The target was a secretion system C-terminal sorting domain-containing protein from Ignavibacteriota, possibly a single domain of it.

Target sequence (residues cited without a prefix): MISVNSFALFQNYPNPFNPTTTIRFALPVESRVKINIYNSLGQLVETLADKDMKSGYHEISFNASRLASGVYFYKLNSGNFVETRKMLLMK

Starting antibody Fv (heavy chain H: and light chain L:, each numbered sequentially): VH: EVQLVESGGGVVQPGGSLRLSCVASGFTIRNYIMNWVRQAPGKGLEWVAFVIVRINEKYYAESVRGRFTISRDDSKNTVFLQMDSLRPEDTAIYYCAKEGMDLDSQDPINALDHWGQGTLVTVSS VL: QSALTQPASVSGSPGQSITISCTGTSSNIGFNNGVSWYRQHPGEAPKAIIFDVSKRLSGISNRFSGSKFGNTASLTISGLQAEDEADYYCAADGMAELVLFGGGTKVTVL

Computed backbone of the complex, before any changes:
Amino acid sequence: MISVNSFALFQNYPNPFNPTTTIRFALPVESRVKINIYNSLGQLVETLADKDMKSGYHEISFNASRLASGVYFYKLNSGNFVETRKMLLMK
Amino acid sequence: EVQLVESGGGVVQPGGSLRLSCVASGFTIRNYIMNWVRQAPGKGLEWVAFVIVRINEKYYAESVRGRFTISRDDSKNTVFLQMDSLRPEDTAIYYCAKEGMDLDSQDPINALDHWGQGTLVTVSS
Amino acid sequence: QSALTQPASVSGSPGQSITISCTGTSSNIGFNNGVSWYRQHPGEAPKAIIFDVSKRLSGISNRFSGSKFGNTASLTISGLQAEDEADYYCAADGMAELVLFGGGTKVTVL
């Protein structure tokens, strides 16, 4: 495992996805992690994580089988680190 | 080499219609988001619409919603913008632009990485 | 009326650094990392120079750098050169309005 020096939120893969994608992120220290999914109107449609996680690289699977095709955002909050990325659901 | 060539601009009266075309070469539009962006004379850039080509999912700026329709023809590698109920404030150069979000890339380019040279639409009486 | 606010103009002397600001809201620049920058020379189509806040497009000089803090993104051009004289636009992904542009900044090299 490669040592992690900073927080990071990576682009989901696959993207576009159908209906499952993997969201990867990095924590330089043990941190509280919250990951929320928003639709194109800014409405929260799912919370993927809200828990303490150890330092290192992490992956979380997201299954969007119940959602309509289109543009979505995934947002990671961990202390002062807040990042959001766009993803494309293509059923 | 990626190229985008817009056509179909011209002079039209208010309330009229025009259909713009954007022919792509050097890539297959089906794997991308294709955009129209306009620029009024002496003004800045304004996003108009995009389509997620593979699934034909369309999004519009509020200023054009209900009047403009983005579409595509995968077999001709072409994107269209049907503009109805045109107003003088729609006068602009209309650019076709490609997002760099590529299915084969682990680090896709989230930007309009290629643009055409634009086609001029003038709406005046 | 652009959704993202940029200064109308910024000037600098050759070799100096300049910074162009782009201020939005918590619904766009403050919400996500989908910030990009475009350069437009007179009579030409725009060209992308920065994406995802700070990543340079292929072939773009490392004199161009991007950052953001809160609701404001910034483009910095170091080692200013005559060819940098152009209009510069920021763009951001946003909720409800999925693509937003700034009003543009004219950069003048003195």

All structures and binding outcomes described here were predicted by computation rather than measured.

## Mutant 1: L:98

What the edit L to I at position 98, in CDR-L3, did to predicted binding was weaken it. L:L98 had rested against S40 and F73 of the target, whereas the mutant could not be placed reliably. Isoleucine is equally hydrophobic but branches nearer the backbone, so shape probably mattered. The starting design remained the parent sequence.

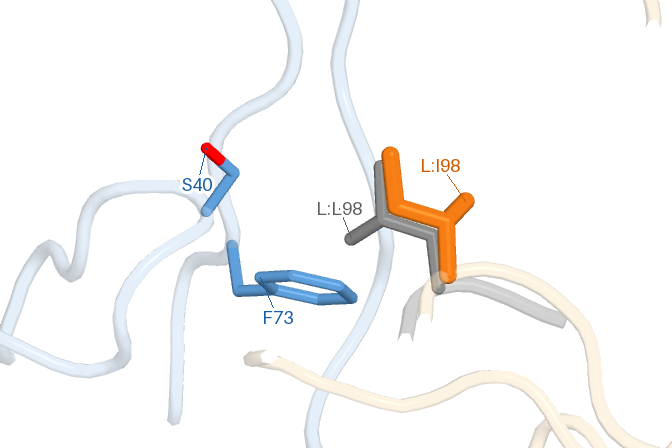
The L to I edit at L:98, with the old side chain in gray, the new one in orange and target residues S40 and F73 in blue. The close-ups each come from a single predicted structure, whose polar contacts are dashed; only those that persist from model to model count as bonds in the text.

## Mutant 2: H:108 and L:93

Under P to Q at position 108 of CDR-H3 and D to W at position 93 of CDR-L3, the modelled interface became neither clearly stronger nor weaker. H:108 exchanged contact with Q11 for a hydrogen bond to the N15 backbone. L:93 gave up its salt bridge with K86, and the tryptophan lay against that lysine instead. A gain may have offset a loss. Neither edit was kept.

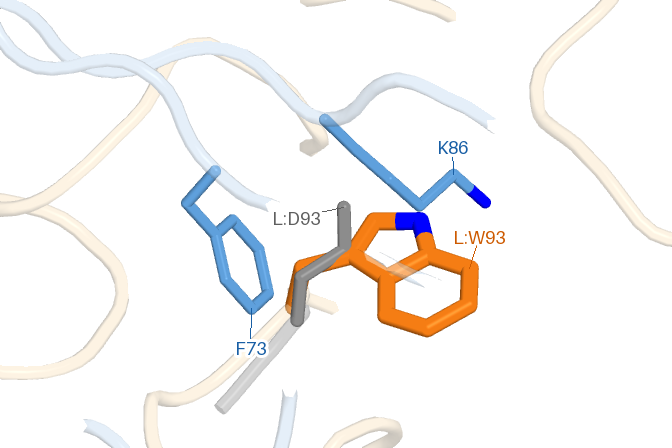
The D to W edit at L:93, beside target F73 and K86.

## Mutant 3: L:31 and L:32

For the mutant with F to Q at position 31 and N to T at position 32, both in CDR-L1, predicted binding strength grew greatly. L:F31 had touched Y38, F73 and T84. L:Q31 lay along V82 and T84, hydrogen bonding to T84 through both backbone and side chain, while L:T32 largely lost the asparagine's contact with T84.

Elsewhere, H:Y59 reached S40 and H:Q106 reached P14 and N15, although L:N33 lost its hydrogen bond to E83. Better pairing with the target strand may have reseated the binder, but neither edit could take sole credit. Both entered the parent sequence.

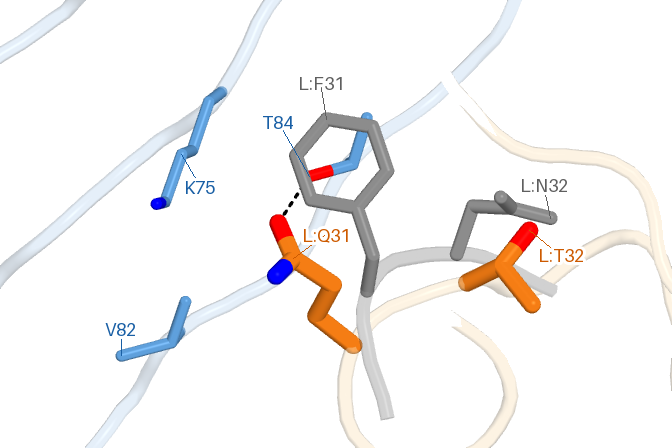
The F to Q edit at L:31 and N to T edit at L:32 near target K75, V82 and T84, with the old binder laid onto the new pose.

## Mutant 4: L:31 and L:95

The binder was altered by Q to F at position 31 of CDR-L1 and M to I at position 95 of CDR-L3. Its predicted grip was thereby loosened. L:F31 returned to Y38 and F73 at the expense of the glutamine's bonding pattern with T84. L:I95 touched L41 and G42, where methionine had spanned Y38, G42 and F73. H:Q106 also lost its hold on P14 and the N15 backbone. Either edit could have been responsible, and both were dropped.

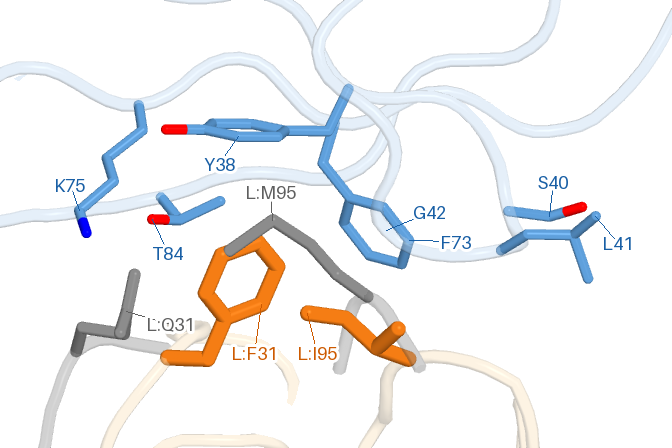
The Q to F edit at L:31 and M to I edit at L:95, among target residues including Y38, G42, F73 and T84.

## Mutant 5: H:33

Due to I to V at position 33, in CDR-H1, the modelled interaction was undermined. Isoleucine had sat against L88, which the shorter valine only grazed, and L:Q31 lost contact with V82. The missing carbon may have left this hydrophobic spot underfilled. The parent sequence kept isoleucine.

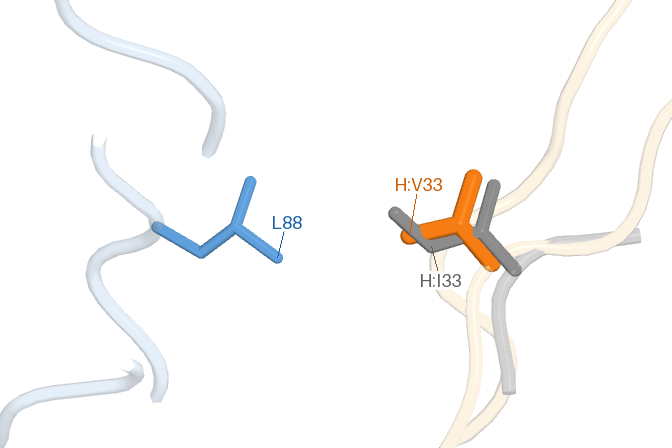
The I to V edit at H:33, beside target L88.

## Mutant 6: H:52

What I to Y at position 52, in CDR-H2, did to predicted binding was weaken it severely. Isoleucine had only brushed V71, L88 and M90. Tyrosine pressed against G70 and L88, but H:L103 lost M90, and H:Q106 lost P14 and its bond to the N15 backbone. The bulky ring probably won local contact by displacing CDR-H3. The edit was discarded.

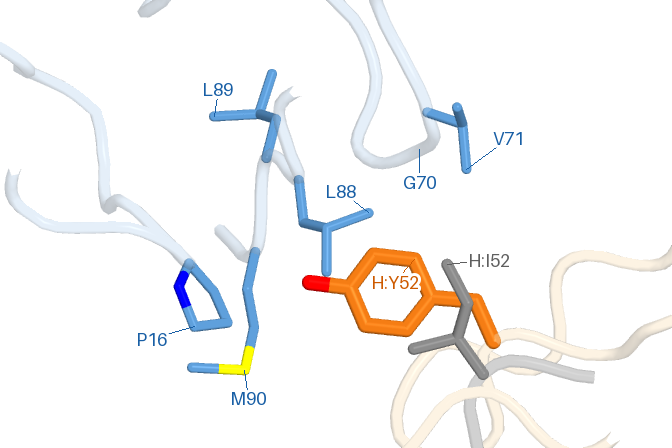
The I to Y edit at H:52, among target residues including G70, V71, L88 and M90.

## Mutant 7: L:31

Under Q to E at position 31, the computed interface stayed about as strong. Glutamate retained the V82 contact and the backbone pairing with T84, and traded the side-chain hydrogen bond to T84 for a salt bridge with K75. One polar interaction apparently compensated for the other. Glutamine stayed in the parent sequence.

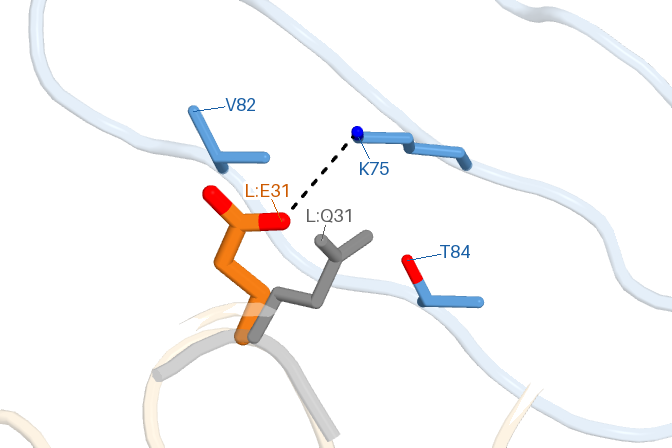
The Q to E edit at L:31, near target K75, V82 and T84.

## Mutant 8: L:98

For the mutant with L to A at position 98, predicted binding strength shrank sharply. No dependable bound arrangement emerged. A methyl group presumably could not fill the space that leucine had occupied against S40 and F73, which suggested that size mattered here along with shape. Leucine was retained.

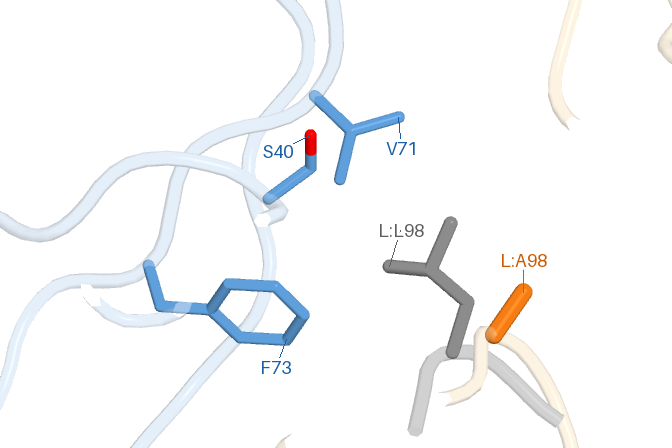
The L to A edit at L:98 near target S40, V71 and F73, with the mutant laid onto the earlier design's pose.

## Mutant 9: H:59

The binder was altered by Y to D at position 59, in CDR-H2. Its modelled grip was thereby greatly loosened. Tyrosine had covered S40 and V71 and hydrogen bonded to the V71 backbone, whereas aspartate made no lasting contact. H:I52 and H:I55 found new contacts, but H:F50 lost V71 and CDR-H3 lost M90 and P14. A short, charged side chain seemed unable to replace the ring, and the edit was dropped.

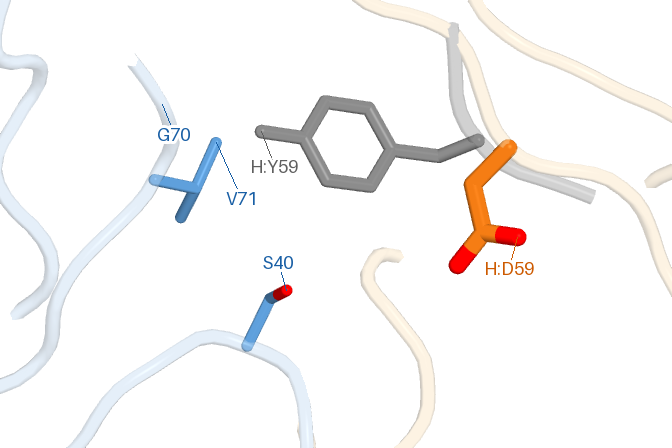
The Y to D edit at H:59, near target S40, G70 and V71.

## Mutant 10: L:93

Due to D to S at position 93, the predicted interaction was badly undermined. The salt bridge with K86 disappeared, serine only skimmed F73, and H:Q106 let go of P14 and N15. Unlike the tryptophan of mutant 2, serine probably had too little bulk to make up for the lost charge. Aspartate stayed.

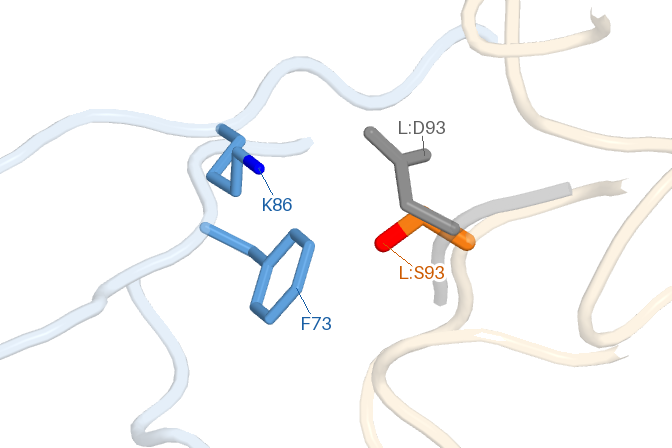
The D to S edit at L:93, beside target F73 and K86.

## Mutant 11: H:101

What M to H at position 101, in CDR-H3, did to predicted binding was strengthen it. Methionine had leaned on L88. Histidine instead lay against N15 and hydrogen bonded to its backbone. Backbone groups exposed in a loop can take polar partners, and this bond plausibly outweighed the lost hydrophobic contact. The edit joined the parent sequence.

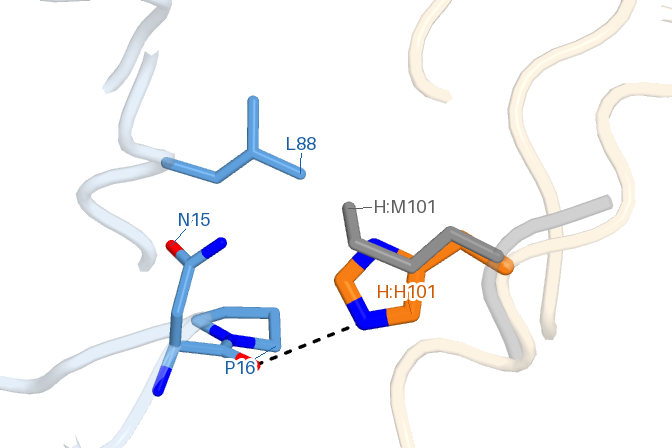
The M to H edit at H:101, near target N15, P16 and L88.

## Mutant 12: L:31

Under Q to H at position 31, the modelled interface became weaker. Histidine preserved the V82 contact and backbone pairing but lost the side-chain hydrogen bond to T84, and L:M95 slipped off G42. Glutamate had lost the same bond, but histidine gained no salt bridge in return, which may explain the difference. The edit was not kept.

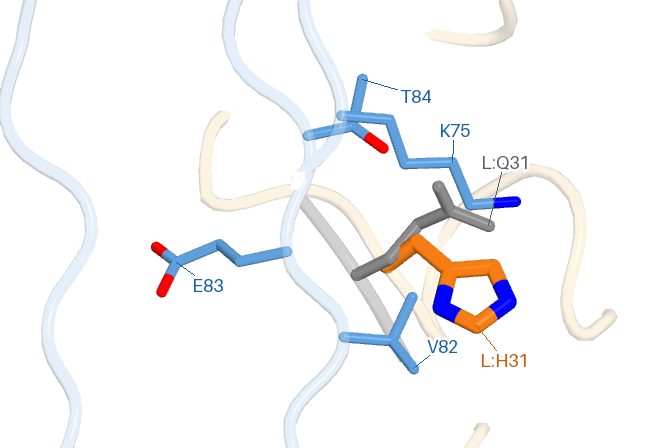
The Q to H edit at L:31, near target K75, V82, E83 and T84.

## Mutant 13: H:108

For the mutant with P to Q at position 108, predicted binding strength grew. In the parent sequence, proline had no consistent contact with the target. Glutamine reached Q11 and N15 and hydrogen bonded to N15, its amide apparently suiting this polar loop. This hinted that the same edit had offset a cost of L:W93 in mutant 2, although the background differed. It was carried forward.

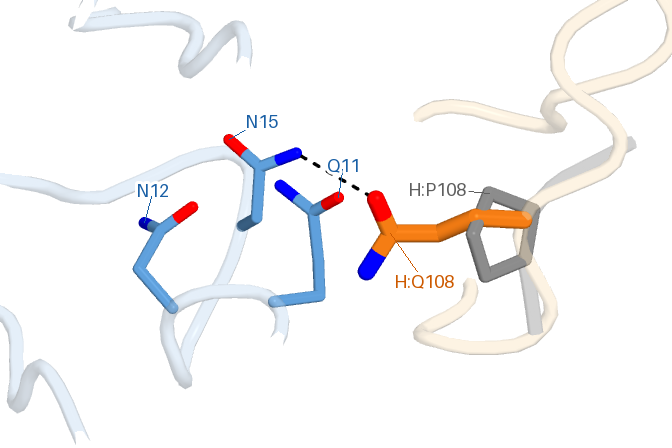
The P to Q edit at H:108, near target Q11, N12 and N15.

## Mutant 14: H:33

The binder was altered by I to L at position 33. Its predicted grip was thereby kept much as it was. Leucine made only slight contact with L88, like valine earlier, so the contacts did not explain their different outcomes. Retaining isoleucine's volume may have been enough. The parent sequence was unchanged.

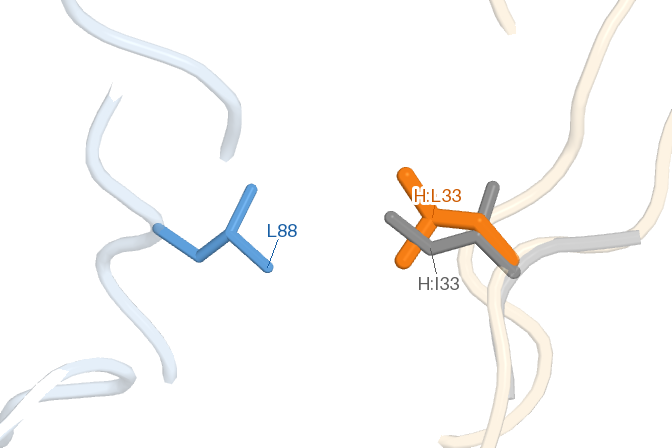
The I to L edit at H:33, beside target L88.

## Mutant 15: H:50 and H:59

Due to F to I at position 50 and Y to F at position 59, both in CDR-H2, the modelled interaction was severely undermined. Both original rings had met V71, and the mutant had no trustworthy placement on the target. Losing the H:50 ring, the H:59 hydroxyl that presumably bonded to the V71 backbone, or both could have been the cause. Neither edit was kept.

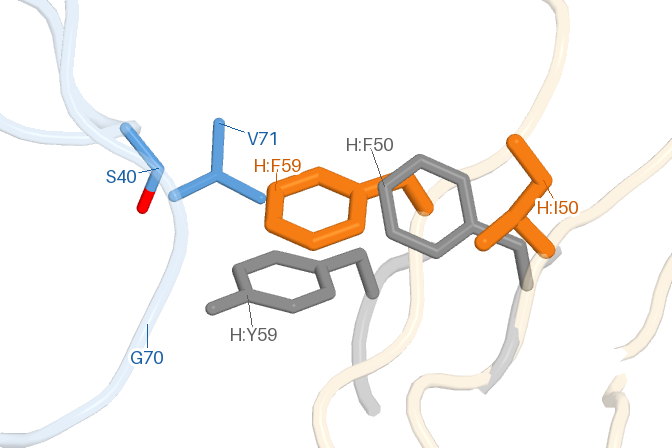
The F to I edit at H:50 and Y to F edit at H:59, near target S40, G70 and V71.

## Mutant 16: H:55

What I to S at position 55, in CDR-H2, did to predicted binding was leave it about as it was. Serine gave up most of isoleucine's contact with M90, but H:I52 moved against that methionine and may have compensated. Isoleucine remained in the parent sequence.

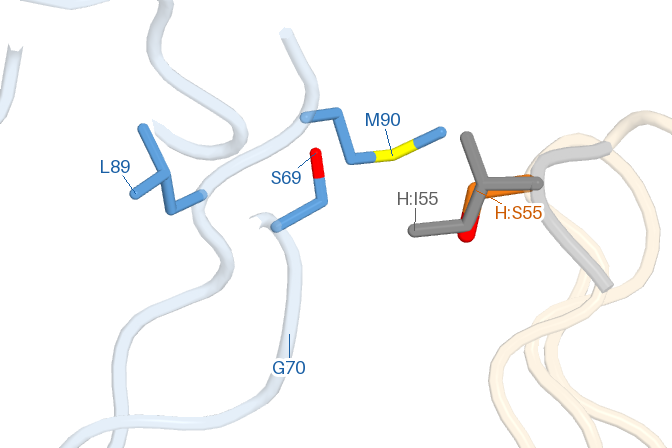
The I to S edit at H:55, near target S69, G70, L89 and M90.

## Mutant 17: H:59 and H:105

Under Y to H at position 59 of CDR-H2 and S to D at position 105 of CDR-H3, the computed interface became weaker. Histidine scarcely reached S40 and V71 and lacked the bond to the V71 backbone, although H:I55 gained S69 and H:E57 gained G70. H:105 was marginal to N15 before and after. The smaller ring was the likelier cause, but it was not tested alone. Both edits were dropped.

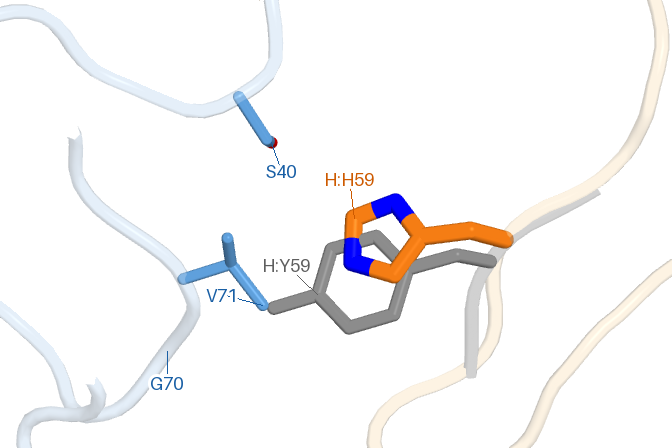
The Y to H edit at H:59, near target S40, G70 and V71.

## Mutant 18: L:98

For the mutant with L to E at position 98, predicted binding strength shrank steeply. Glutamate did not hold leucine's contacts with S40 and F73. The backbone bonds from L:A96 to S40 and L:N33 to T84 also disappeared, as did the L:M95 contact with G42. A carboxylate was probably costly to bury beside F73. Leucine stayed.

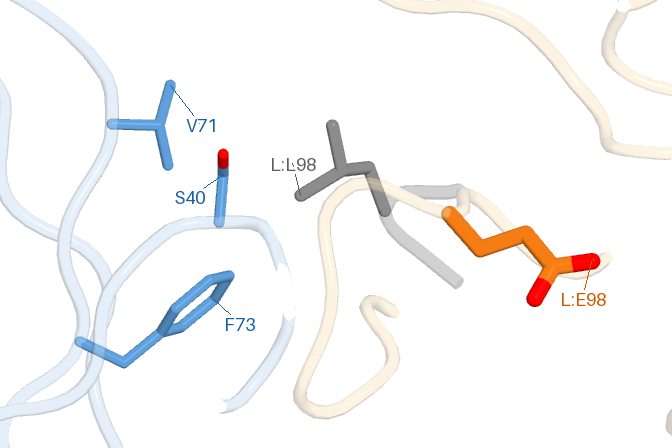
The L to E edit at L:98, near target S40, V71 and F73.

## What the predictions favored

The best design was mutant 13, with a confidently modelled interface and far better predicted binding than the start. It carried F to Q at L:31, N to T at L:32, M to H at H:101 and P to Q at H:108.

Final sequence: VH: EVQLVESGGGVVQPGGSLRLSCVASGFTIRNYIMNWVRQAPGKGLEWVAFVIVRINEKYYAESVRGRFTISRDDSKNTVFLQMDSLRPEDTAIYYCAKEGHDLDSQDQINALDHWGQGTLVTVSS VL: QSALTQPASVSGSPGQSITISCTGTSSNIGQTNGVSWYRQHPGEAPKAIIFDVSKRLSGISNRFSGSKFGNTASLTISGLQAEDEADYYCAADGMAELVLFGGGTKVTVL

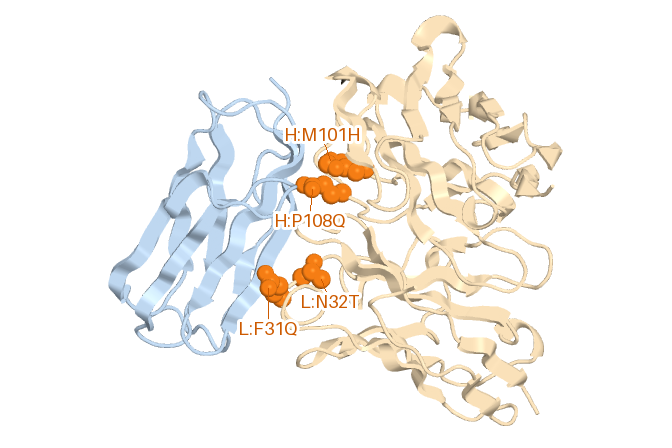
The whole final complex, with the target in pale blue, the binder in pale orange and side chains that differ from the start as orange spheres.

Around S40, V71 and F73, the predictions favored closely fitted hydrophobic and aromatic side chains: leucine at L:98 and tyrosine at H:59, supported by H:F50 and L:M95, which were never edited alone. Beside L88, H:33 did best with isoleucine or leucine, while H:55 near M90 tolerated serine.

Elsewhere they favored polar partners. The strand around T84 suited glutamine or glutamate at L:31, pairing through the backbone and adding a side-chain bond to T84 or K75. K86 was well served by aspartate at L:93. The loop around N15 rewarded hydrogen bonding from H:H101 and H:Q108, alongside H:Q106.

The choices to avoid, by these predictions, were a smaller, beta-branched or charged side chain at L:98, loss of the tyrosine at H:59, valine at H:33, a bulky ring at H:52, serine at L:93 and ring side chains at L:31.